# Reviewing a minibinder for ribosomal RNA small subunit methyltransferase G

A lone tryptophan stands out among the loops and arginines of this site on ribosomal RNA small subunit methyltransferase G from Actinomycetes. All structures and binding effects described here were computed, and none has been tested by experiment.

Target sequence: MREAPEVATTILGPGLDGARRFVDLLAEQGVTRGLIGPREVERLWDRHVLNSAVVAELVASGSTVVDVGSGAGLPGIPLALTRPDLRVVLMESMARRVRWLEEVAAALELGNVEIVRARAESCGVGGADVVIARAVAPMAKLGGWCLPLLRPEGRLLAMKGAGAAEEVERDRAELYRLGGGEPAIVACGSGLLDDPATVVVVQKVSTPGRTKKRTSARARSARRGRAS

Starting binder, 82 residues: DDKLFQALLKRFLEKAKGLDEEDVPAFYEALNEFVDDLLENGFDGFSEEDFEDPEFVDALYDEFEEEFREKRERERRERRRR

The predicted pose of the binder on its target:
Amino acid sequence: MREAPEVATTILGPGLDGARRFVDLLAEQGVTRGLIGPREVERLWDRHVLNSAVVAELVASGSTVVDVGSGAGLPGIPLALTRPDLRVVLMESMARRVRWLEEVAAALELGNVEIVRARAESCGVGGADVVIARAVAPMAKLGGWCLPLLRPEGRLLAMKGAGAAEEVERDRAELYRLGGGEPAIVACGSGLLDDPATVVVVQKVSTPGRTKKRTSARARSARRGRAS
Amino acid sequence: DDKLFQALLKRFLEKAKGLDEEDVPAFYEALNEFVDDLLENGFDGFSEEDFEDPEFVDALYDEFEEEFREKRERERRERRRR
């Protein structure tokens, strides 16, 4: 469906025109660039763009947000479009996907987006307010990649499908070991979308360690110079 | 996921003209990593039927081939570590 549904105005606000351009780019190039499956072109608004944008409900004003495994730019680009107050980092490891993200950011003239070619577990990004991911990886893996990127008290927002509750139950103990608090499952876009986005929220509550007994002061000495 | 690996392997080997026999193990290893990355980075946007689309498979191959080529170049530079 190439036409924006009426609810897109409510969800995207000032980002609507940019989102239309984003959908057009994905519809024209997404399959040929390996970013989305051919069957997803008809669902770009309701399954991808709007589903991503509603996660903004969970993001505080002025936050720095890291989108891990951004791929086609989901959920990060819809978030940047609807929330120009955010600083959004699109993290992606594959060269061709990074080039796509750079082309889209330029075409949409996005001033609040930075693109980083990196894998989450080996990047230089840290101190984020929020890490967001749309991935099928188990919550335990997502926690391991994403929680280290957060500032203290920052939040991981993992977009999940129908199996979210089972994943949380299975991986809760490992998420605690990784420094996360009790996971919460939240629906975004209720009353606006036929299929609201399901998000597993994990706050970073401690710094994990296999070699306990370290004072966090030494591990956190670099944060004294952090600007805000 | 083993089915995805085998499906892509068949298609990718057909496209990888000129693959030296000595590179075959590295090709398999790289394909495993590529499939793992696809599954971890939101593969739920694809269906089995999508892999019948030659244009889509070509796009995936182009992405894989670039990652494979970069991996081989990086390994050549870092051989001093082994």
């Amino acid at each position: 469906m190439r036409e924006a549904p009426e609810v897109a105005t409510t969800i995207l606000g000032p980002g609507l025109d940019g989102a239309r351009r984003f959908v057009d780019l994905l519809a024209e190039q997404g399959v040929t660039r390996g970013l989305i499956g051919p069957r997803e072109v008809e669902r770009l608004w309701d399954r991808h763009v709007l589903n991503s944008a509603v996660v903004a409900e969970l993001v505080a004003s002025g936050s720095t947000v890291v989108d891990v495994g951004s791929g086609a730019g989901l959920p990060g680009i819809p978030l940047a479009l609807t929330r120009p107050d955010l600083r959004v980092v699109l993290m992606e490891s594959m060269a061709r996907r990074v080039r796509w993200l750079e082309e889209v950011a330029a075409a949409l003239e996005l001033g609040n987006v930075e693109i980083v070619r990196a894998r989450a577990e080996s990047c230089g990004v840290g101190g984020a307010d929020v890490v967001i991911a749309r991935a099928v990886a188990p919550m335990a893996k997502l926690g391991g990649w994403c929680l280290p990127l957060l500032r203290p008290e920052g939040r991981l927002l993992a977009m999940k499908g129908a199996g979210a509750a089972e994943e949380v139950e299975r991986d809760r103990a490992e998420l605690y070991r990784l420094g996360g608090g009790e996971p919460a499952i939240v629906a975004c876009g209720s009353g606006l979308l036929d299929d609201p986005a399901t998000v597993v929220v994990v706050q970073k509550v401690s710094t994990p360690g296999r070699t306990k007994k370290r004072t966090s002061a030494r591990a956190r000495s670099a944060r004294r110079g952090r600007a805000s | 996921d083993d089915k995805l690996f085998q499906a892509l392997l068949k298609r990718f080997l057909e496209k990888a003209k000129g693959l030296d026999e000595e590179d075959v193990p590295a090709f398999y290893e790289a394909l495993n990593e590529f499939v793992d990355d696809l599954l971890e980075n939101g593969f739920d946007g694809f269906s089995e039927e999508d892999f019948e689309d030659p244009e889509f498979v070509d796009a995936l191959y182009d992405e894989f081939e670039e990652e494979f080529r970069e991996k081989r170049e990086r390994e050549r530079r870092e051989r001093r570590r082994r």

Binder helix 2 lay along target Met94, Val136, Ala137 and Trp145. Helix 3 met the target's Gly37–Arg39 stretch, and helix 4 ran from Thr32 toward Arg96, Arg97, Arg99 and Arg117.

At each step, a script edited the best design so far, called the reference. Edited residues belong to the binder, and their contact partners belong to the target.

## 1. Glu63→Ser/Glu66→Ser

In helix 4, Glu63 rested against target Met94 and Arg96 and formed a salt bridge with Arg97. Glu66 touched Arg96 and paired with Arg99.

The modelled interface deteriorated, so the starting design remained the reference. Ser66 still met Arg96, but Ser63 only grazed Arg33 and Arg96. Short, neutral serines cannot form salt bridges, which probably explained the decline.

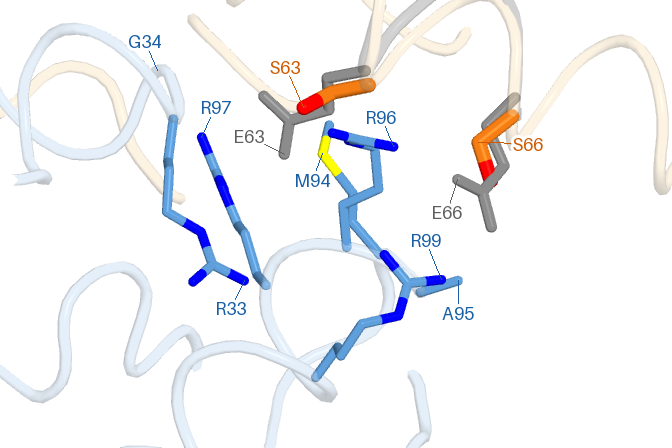
Glu63→Ser/Glu66→Ser near target Arg96, Arg97 and Arg99, with old side chains gray, new ones orange and target residues blue. In every panel, a dashed line is a polar contact in that particular model; a bond that most other predictions lack is treated as absent in the text.

## 2. Glu40→Asp/Gly42→Ser

Glu40, in helix 2, lay against target Ala137 and Trp145 and paired with Lys141. Gly42 brushed Arg134, Ala135 and Val136.

These edits were expected to help, and both entered the reference. Asp40 kept the glutamate's contacts and added backbone-to-backbone hydrogen bonding with Val136 and Ala137, while Ser42 merely skimmed Val136. The shorter acid may have let the backbones draw together, though neither edit was tried alone.

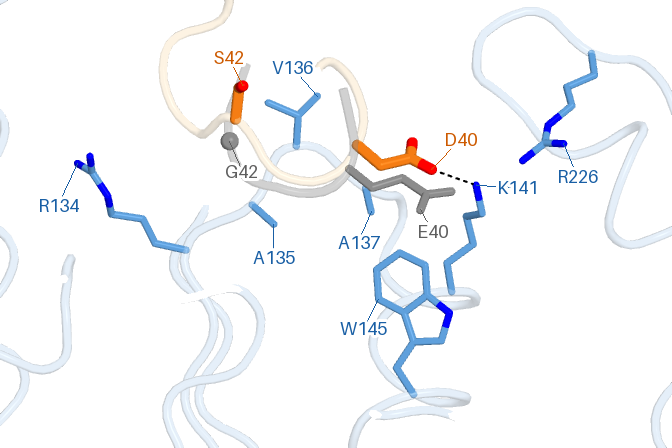
Glu40→Asp/Gly42→Ser beside target Val136, Ala137, Lys141 and Trp145.

## 3. Glu66→Tyr/Glu70→Asp

Glu66 contacted target Ala95 and Arg96 and paired with Arg99. A turn further along helix 4, Glu70 paired with Arg117.

The pair was expected to hurt and was dropped. Tyr66 kept the packing without the salt bridge, and Asp70 hardly reached Arg117. Position 70 may need glutamate's length as well as its charge.

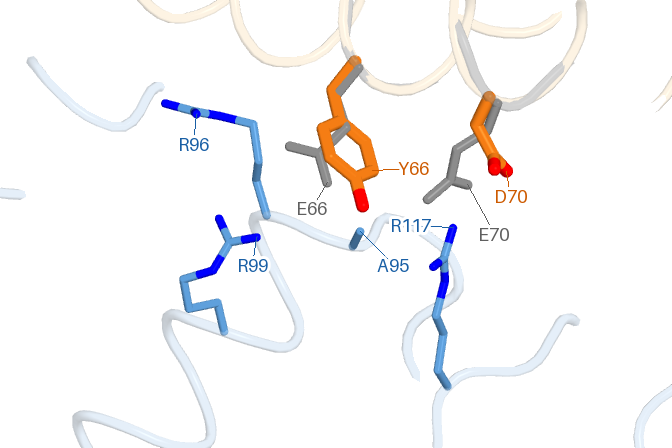
Glu66→Tyr/Glu70→Asp with target Ala95, Arg96, Arg99 and Arg117.

## 4. Phe43→Met/Ala59→Trp

Phe43 of helix 2 leaned on target Arg134 and Lys160. Ala59 of helix 4 sat against Thr32 and Arg33.

The modelled interface deteriorated sharply, and the reference stood. The binder could not be placed reliably, leaving no contacts to interpret. A tryptophan might have crowded the space that suited alanine.

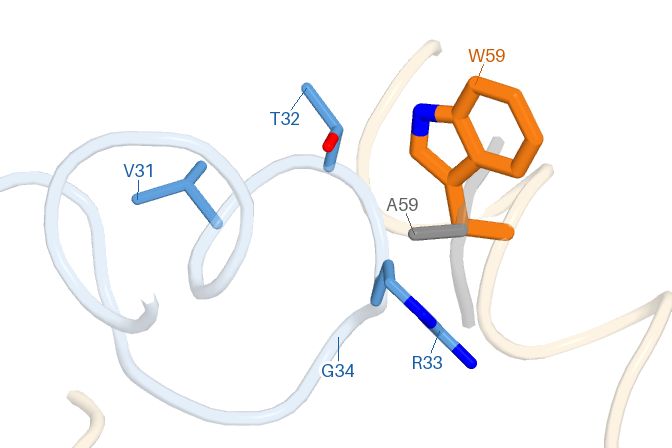
Ala59→Trp next to target Val31, Thr32, Arg33 and Gly34.

## 5. Asp50→Gln/Glu70→Tyr

Asp50, in helix 3, lay on target Gly37 and Pro38, while Glu70 held its salt bridge to Arg117.

A large predicted deterioration ruled this pair out. Gln50 preserved the loop contacts, but Tyr70 found no lasting partner. Losing the Arg117 bridge was the visible cost, although removing an acid at position 50 may also have mattered.

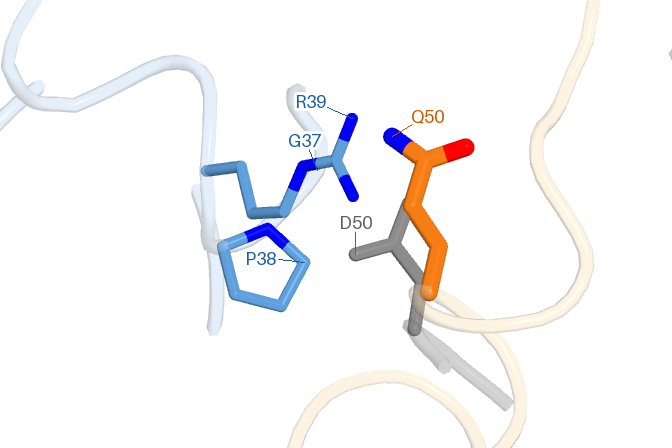
Asp50→Gln by target Gly37, Pro38 and Arg39.

## 6. Glu63→Asp/Glu67→Asp

Glu63 touched target Arg96 and paired with Arg97. Glu67, also in helix 4, rested on Met94, hydrogen-bonded to the Ala95 backbone and paired with Arg117.

Shortening both was expected to hurt, and neither edit was kept. Asp63 bridged both Arg96 and Arg97 and touched Met94, and Asp67 retained its polar contacts. However, Asp67 and binder Asp37 lost their packing on Met94. That loss, or aspartate's weaker preference for helices, may have outweighed the extra salt bridge.

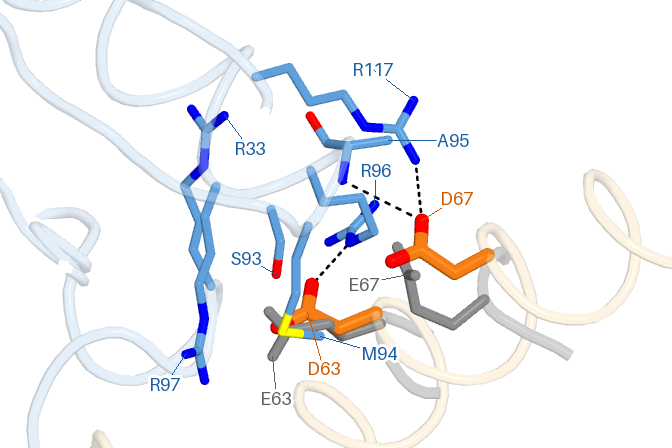
Glu63→Asp/Glu67→Asp around target Met94, Ala95, Arg96, Arg97 and Arg117.

## 7. Glu63→Asp/Glu70→Lys

These glutamates formed salt bridges with target Arg97 and Arg117, respectively.

The modelled interface became much poorer, leaving the reference unchanged. Asp63 switched to Arg96 and touched Met94, while Lys70 put a positive charge beside Arg117. Binder Phe34 and Asp37 came away from Met94, and Ala59 from Thr32. Repulsion plausibly helped unsettle the fit.

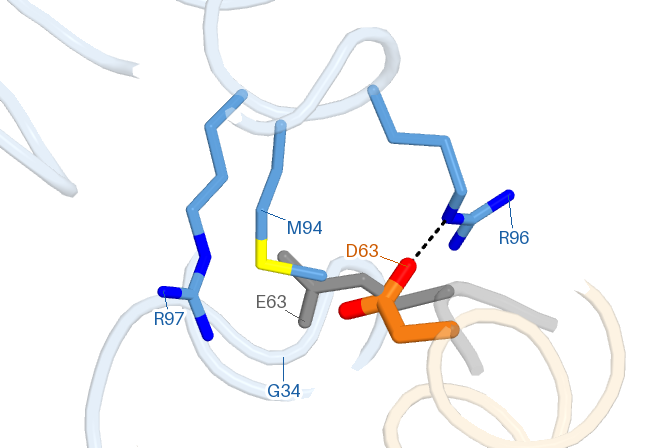
Glu63→Asp near target Met94, Arg96 and Arg97.

## 8. Asp50→Glu/Phe56→Tyr

Asp50 contacted target Gly37 and Pro38. Phe56, in helix 4, spread across Val31, Gly34, Ile36, Gly37 and Pro38.

The predicted interface was about as good as before, so the reference was retained. Tyr56 reproduced the ring's contacts, suggesting room for a hydroxyl. Glu50 kept Pro38 but left Gly37 and approached the like charge of target Glu40.

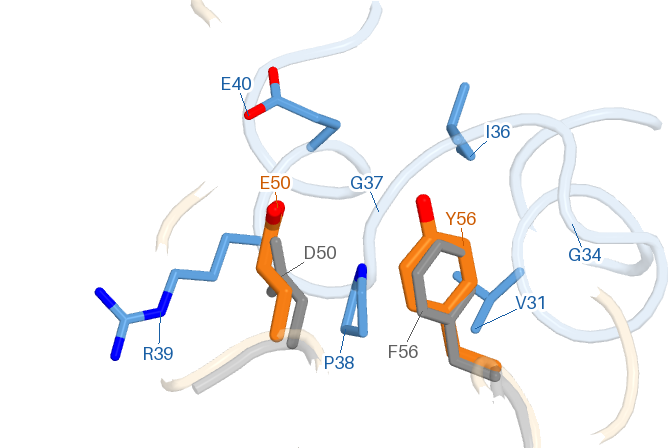
Asp50→Glu/Phe56→Tyr along target Val31, Ile36, Gly37, Pro38 and Glu40.

## 9. Ala59→Lys/Glu67→Val

Ala59 sat against target Thr32 and Arg33, and Glu67 linked Met94, the Ala95 backbone and Arg117.

These edits were expected to hurt badly and were discarded. Lys59 touched only Thr32. Val67, unable to make glutamate's polar interactions, just brushed Met94. Binder Asp53, Glu55 and Glu63 also lost packing, so a bulkier residue at 59 and a missing anchor at 67 may together have shifted helix 4.

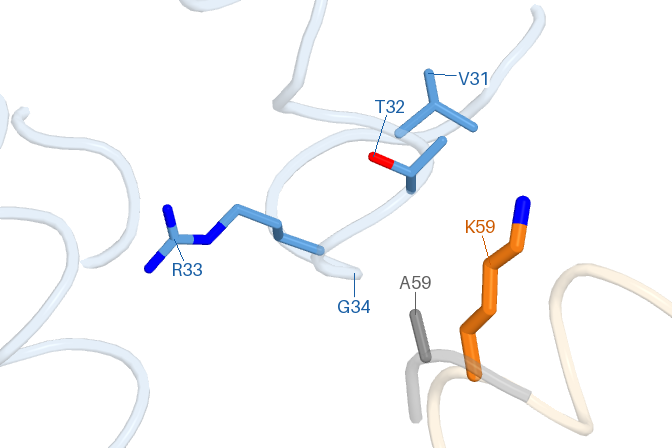
Ala59→Lys facing target Thr32 and Arg33.

## 10. Glu49→Asp/Glu70→Arg

Glu49 of helix 3 lay alongside target Arg39, and Glu70 paired with Arg117.

The modelled interface deteriorated, and the reference held. Asp49 formed a salt bridge with Arg39, binder Ser47 hydrogen-bonded to the same residue, and binder Asp44 paired with target Arg43. These gains apparently could not offset placing Arg70 next to the positive Arg117.

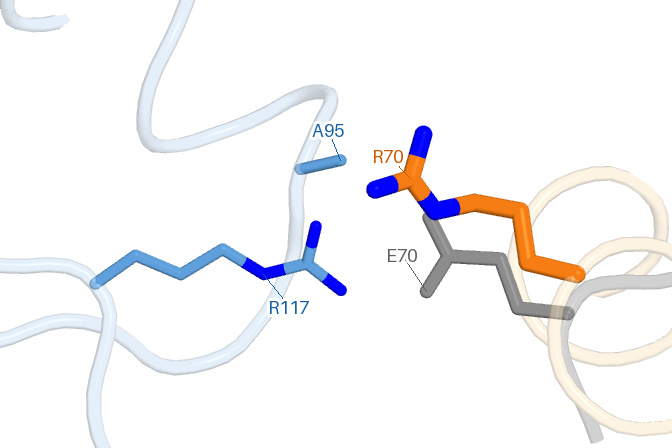
Glu70→Arg near target Ala95 and Arg117.

## 11. Asn41→Phe/Asp44→Leu

In helix 2, Asn41 made only glancing contact with target Arg134, Ala135 and Trp145. Asp44 formed a salt bridge with Arg47.

The modelled interface improved, and both edits were carried forward. Phe41 settled against Val68, Gly69, Ala135 and Trp145, while Leu44 covered Arg134, Ala135 and Val136. Binder Glu66 also gained a bridge to Arg96. Burying this largely nonpolar patch probably repaid the loss of the Arg47 pairing.

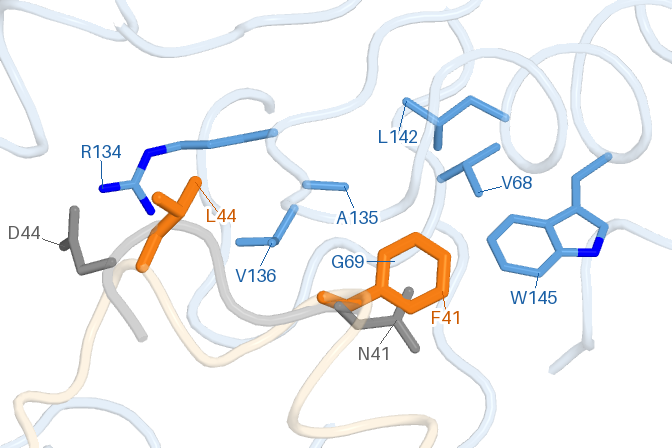
Asn41→Phe/Asp44→Leu among target Val68, Gly69, Ala135, Val136 and Trp145.

## 12. Asp50→Arg/Leu60→Asn

Asp50 lay on target Gly37 and Pro38 and hydrogen-bonded to the Arg39 backbone. Leu60, in helix 4, scarcely touched Gly34.

The predicted effect was severely harmful, and the pair was rejected. No dependable binding arrangement emerged. Arg50 might have been repelled by Arg39, or the polar Asn60 might have disturbed the binder's own packing, but there were no contacts to settle the question.

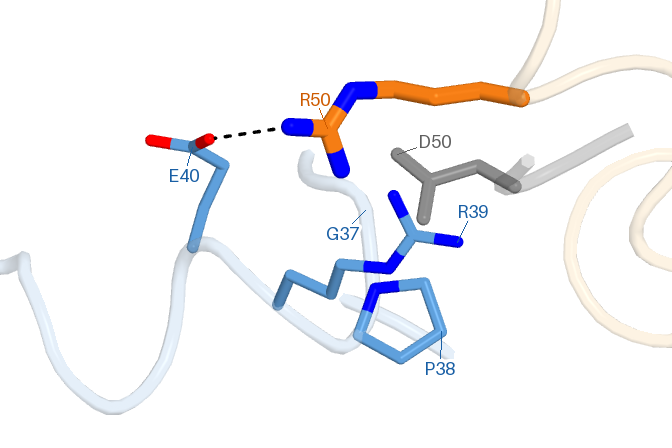
Asp50→Arg beside target Gly37, Pro38, Arg39 and Glu40.

## 13. Leu44→Glu/Glu66→Gln

Leu44 covered target Arg134, Ala135 and Val136. Glu66 touched Ala95 and bridged Arg96 and Arg99.

Little change was predicted, and the reference stayed. Glu44 kept only Val136, and Gln66 retained its packing without the salt bridges. Binder Ser47 gained contacts with target Arg39 and Glu40, while Phe56 lost Val31. Unless these changes cancelled out, neither the leucine nor the charge at 66 was essential.

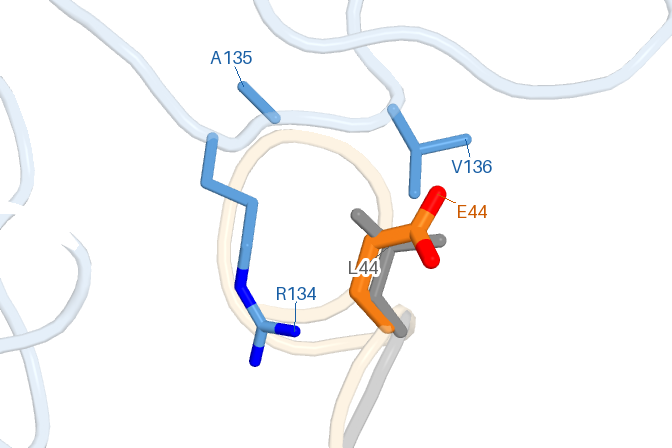
Leu44→Glu against target Arg134, Ala135 and Val136.

## 14. Ala26→Ile/Phe43→Met

Both positions lay in helix 2. Ala26 had no persistent target contact, and Phe43 by now only brushed target Val136.

This pair was expected to help and joined the reference. Ile26 remained clear of the target, and Met43 still just skimmed Val136. Binder Asp62 gained packing on Arg96, while Asp50 lost its hydrogen bond to Arg39. The contacts did not explain the gain. Met43's presence here made Trp59 the likelier problem in step 4, although the surrounding design had changed.

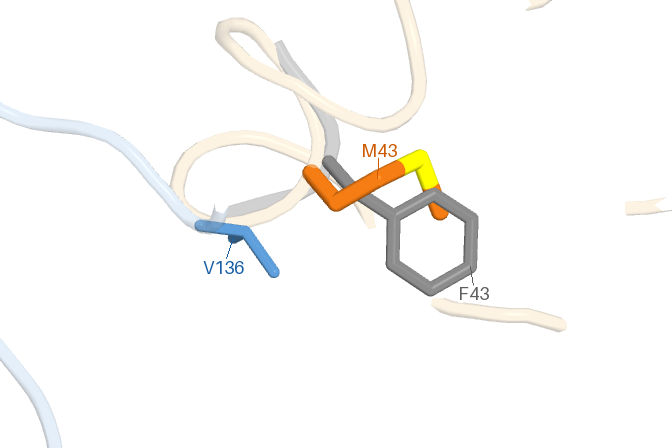
Phe43→Met near target Val136.

## 15. Phe41→Gln/Leu60→Ile

Phe41 nestled among target Val68, Gly69, Ala135 and Trp145, while Leu60 grazed Gly34.

The modelled interface deteriorated, and the edits were set aside. Gln41 kept only Trp145, and Ile60 sat more firmly on Gly34. Binder Ser47 and Asp50 gained hydrogen bonds, but Ala59 lost Arg33 and Asp62 lost Arg96. Together with steps 11 and 13, this pointed to the ring at 41 as an important contributor, without isolating it.

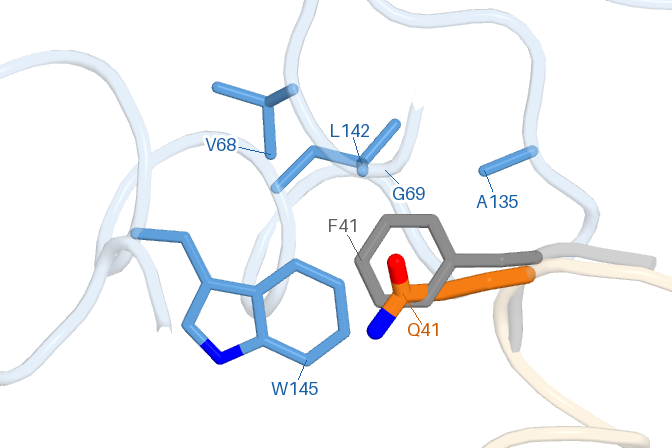
Phe41→Gln amid target Val68, Gly69, Ala135 and Trp145.

## What this target wants from a binder

The best design came from step 14 and carried Ala26→Ile/Glu40→Asp/Asn41→Phe/Gly42→Ser/Phe43→Met/Asp44→Leu, all in helix 2. Its interface was modelled with confidence and predicted to be far better than the starting one.

Final binder: DDKLFQALLKRFLEKAKGLDEEDVPIFYEALNEFVDDLLDFSMLGFSEEDFEDPEFVDALYDEFEEEFREKRERERRERRRR

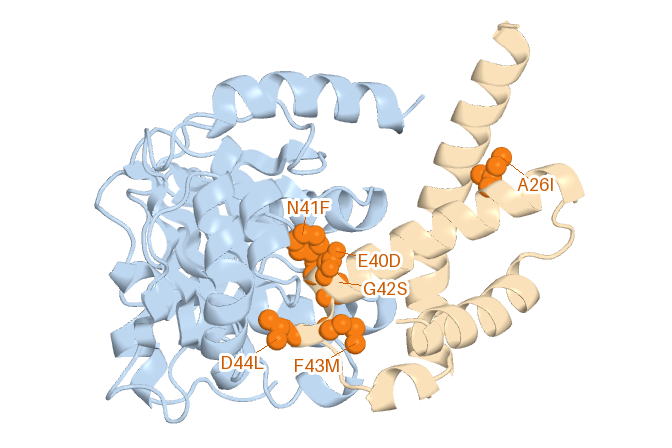
The final complex, with the target pale blue, the binder pale orange and side chains that differ from the start as orange spheres.

In helix 2, the predictions favored a nonpolar ring at binder position 41, against target Val68, Gly69, Ala135 and Trp145. They also favored a short acid at 40, pairing with Lys141 while its backbone bonded to Val136 and Ala137. Binder Phe34 and Asp37 covered Met94, and Ser42 ended up hydrogen-bonded to Arg97. Position 44 appeared more permissive.

In helix 4, they favored glutamates at 63, 67 and 70 to reach target Arg97 and Arg117, with more latitude at 66. Phenylalanine or tyrosine at 56 suited the Gly34–Pro38 stretch, and alanine at 59 suited Thr32 and Arg33.

The predictions argued against shortening or neutralizing those glutamates, placing positive charge at 50 or 70, enlarging residue 59, or making 41 or 60 polar. Because every edit was made in a pair, each of these preferences remains an inference.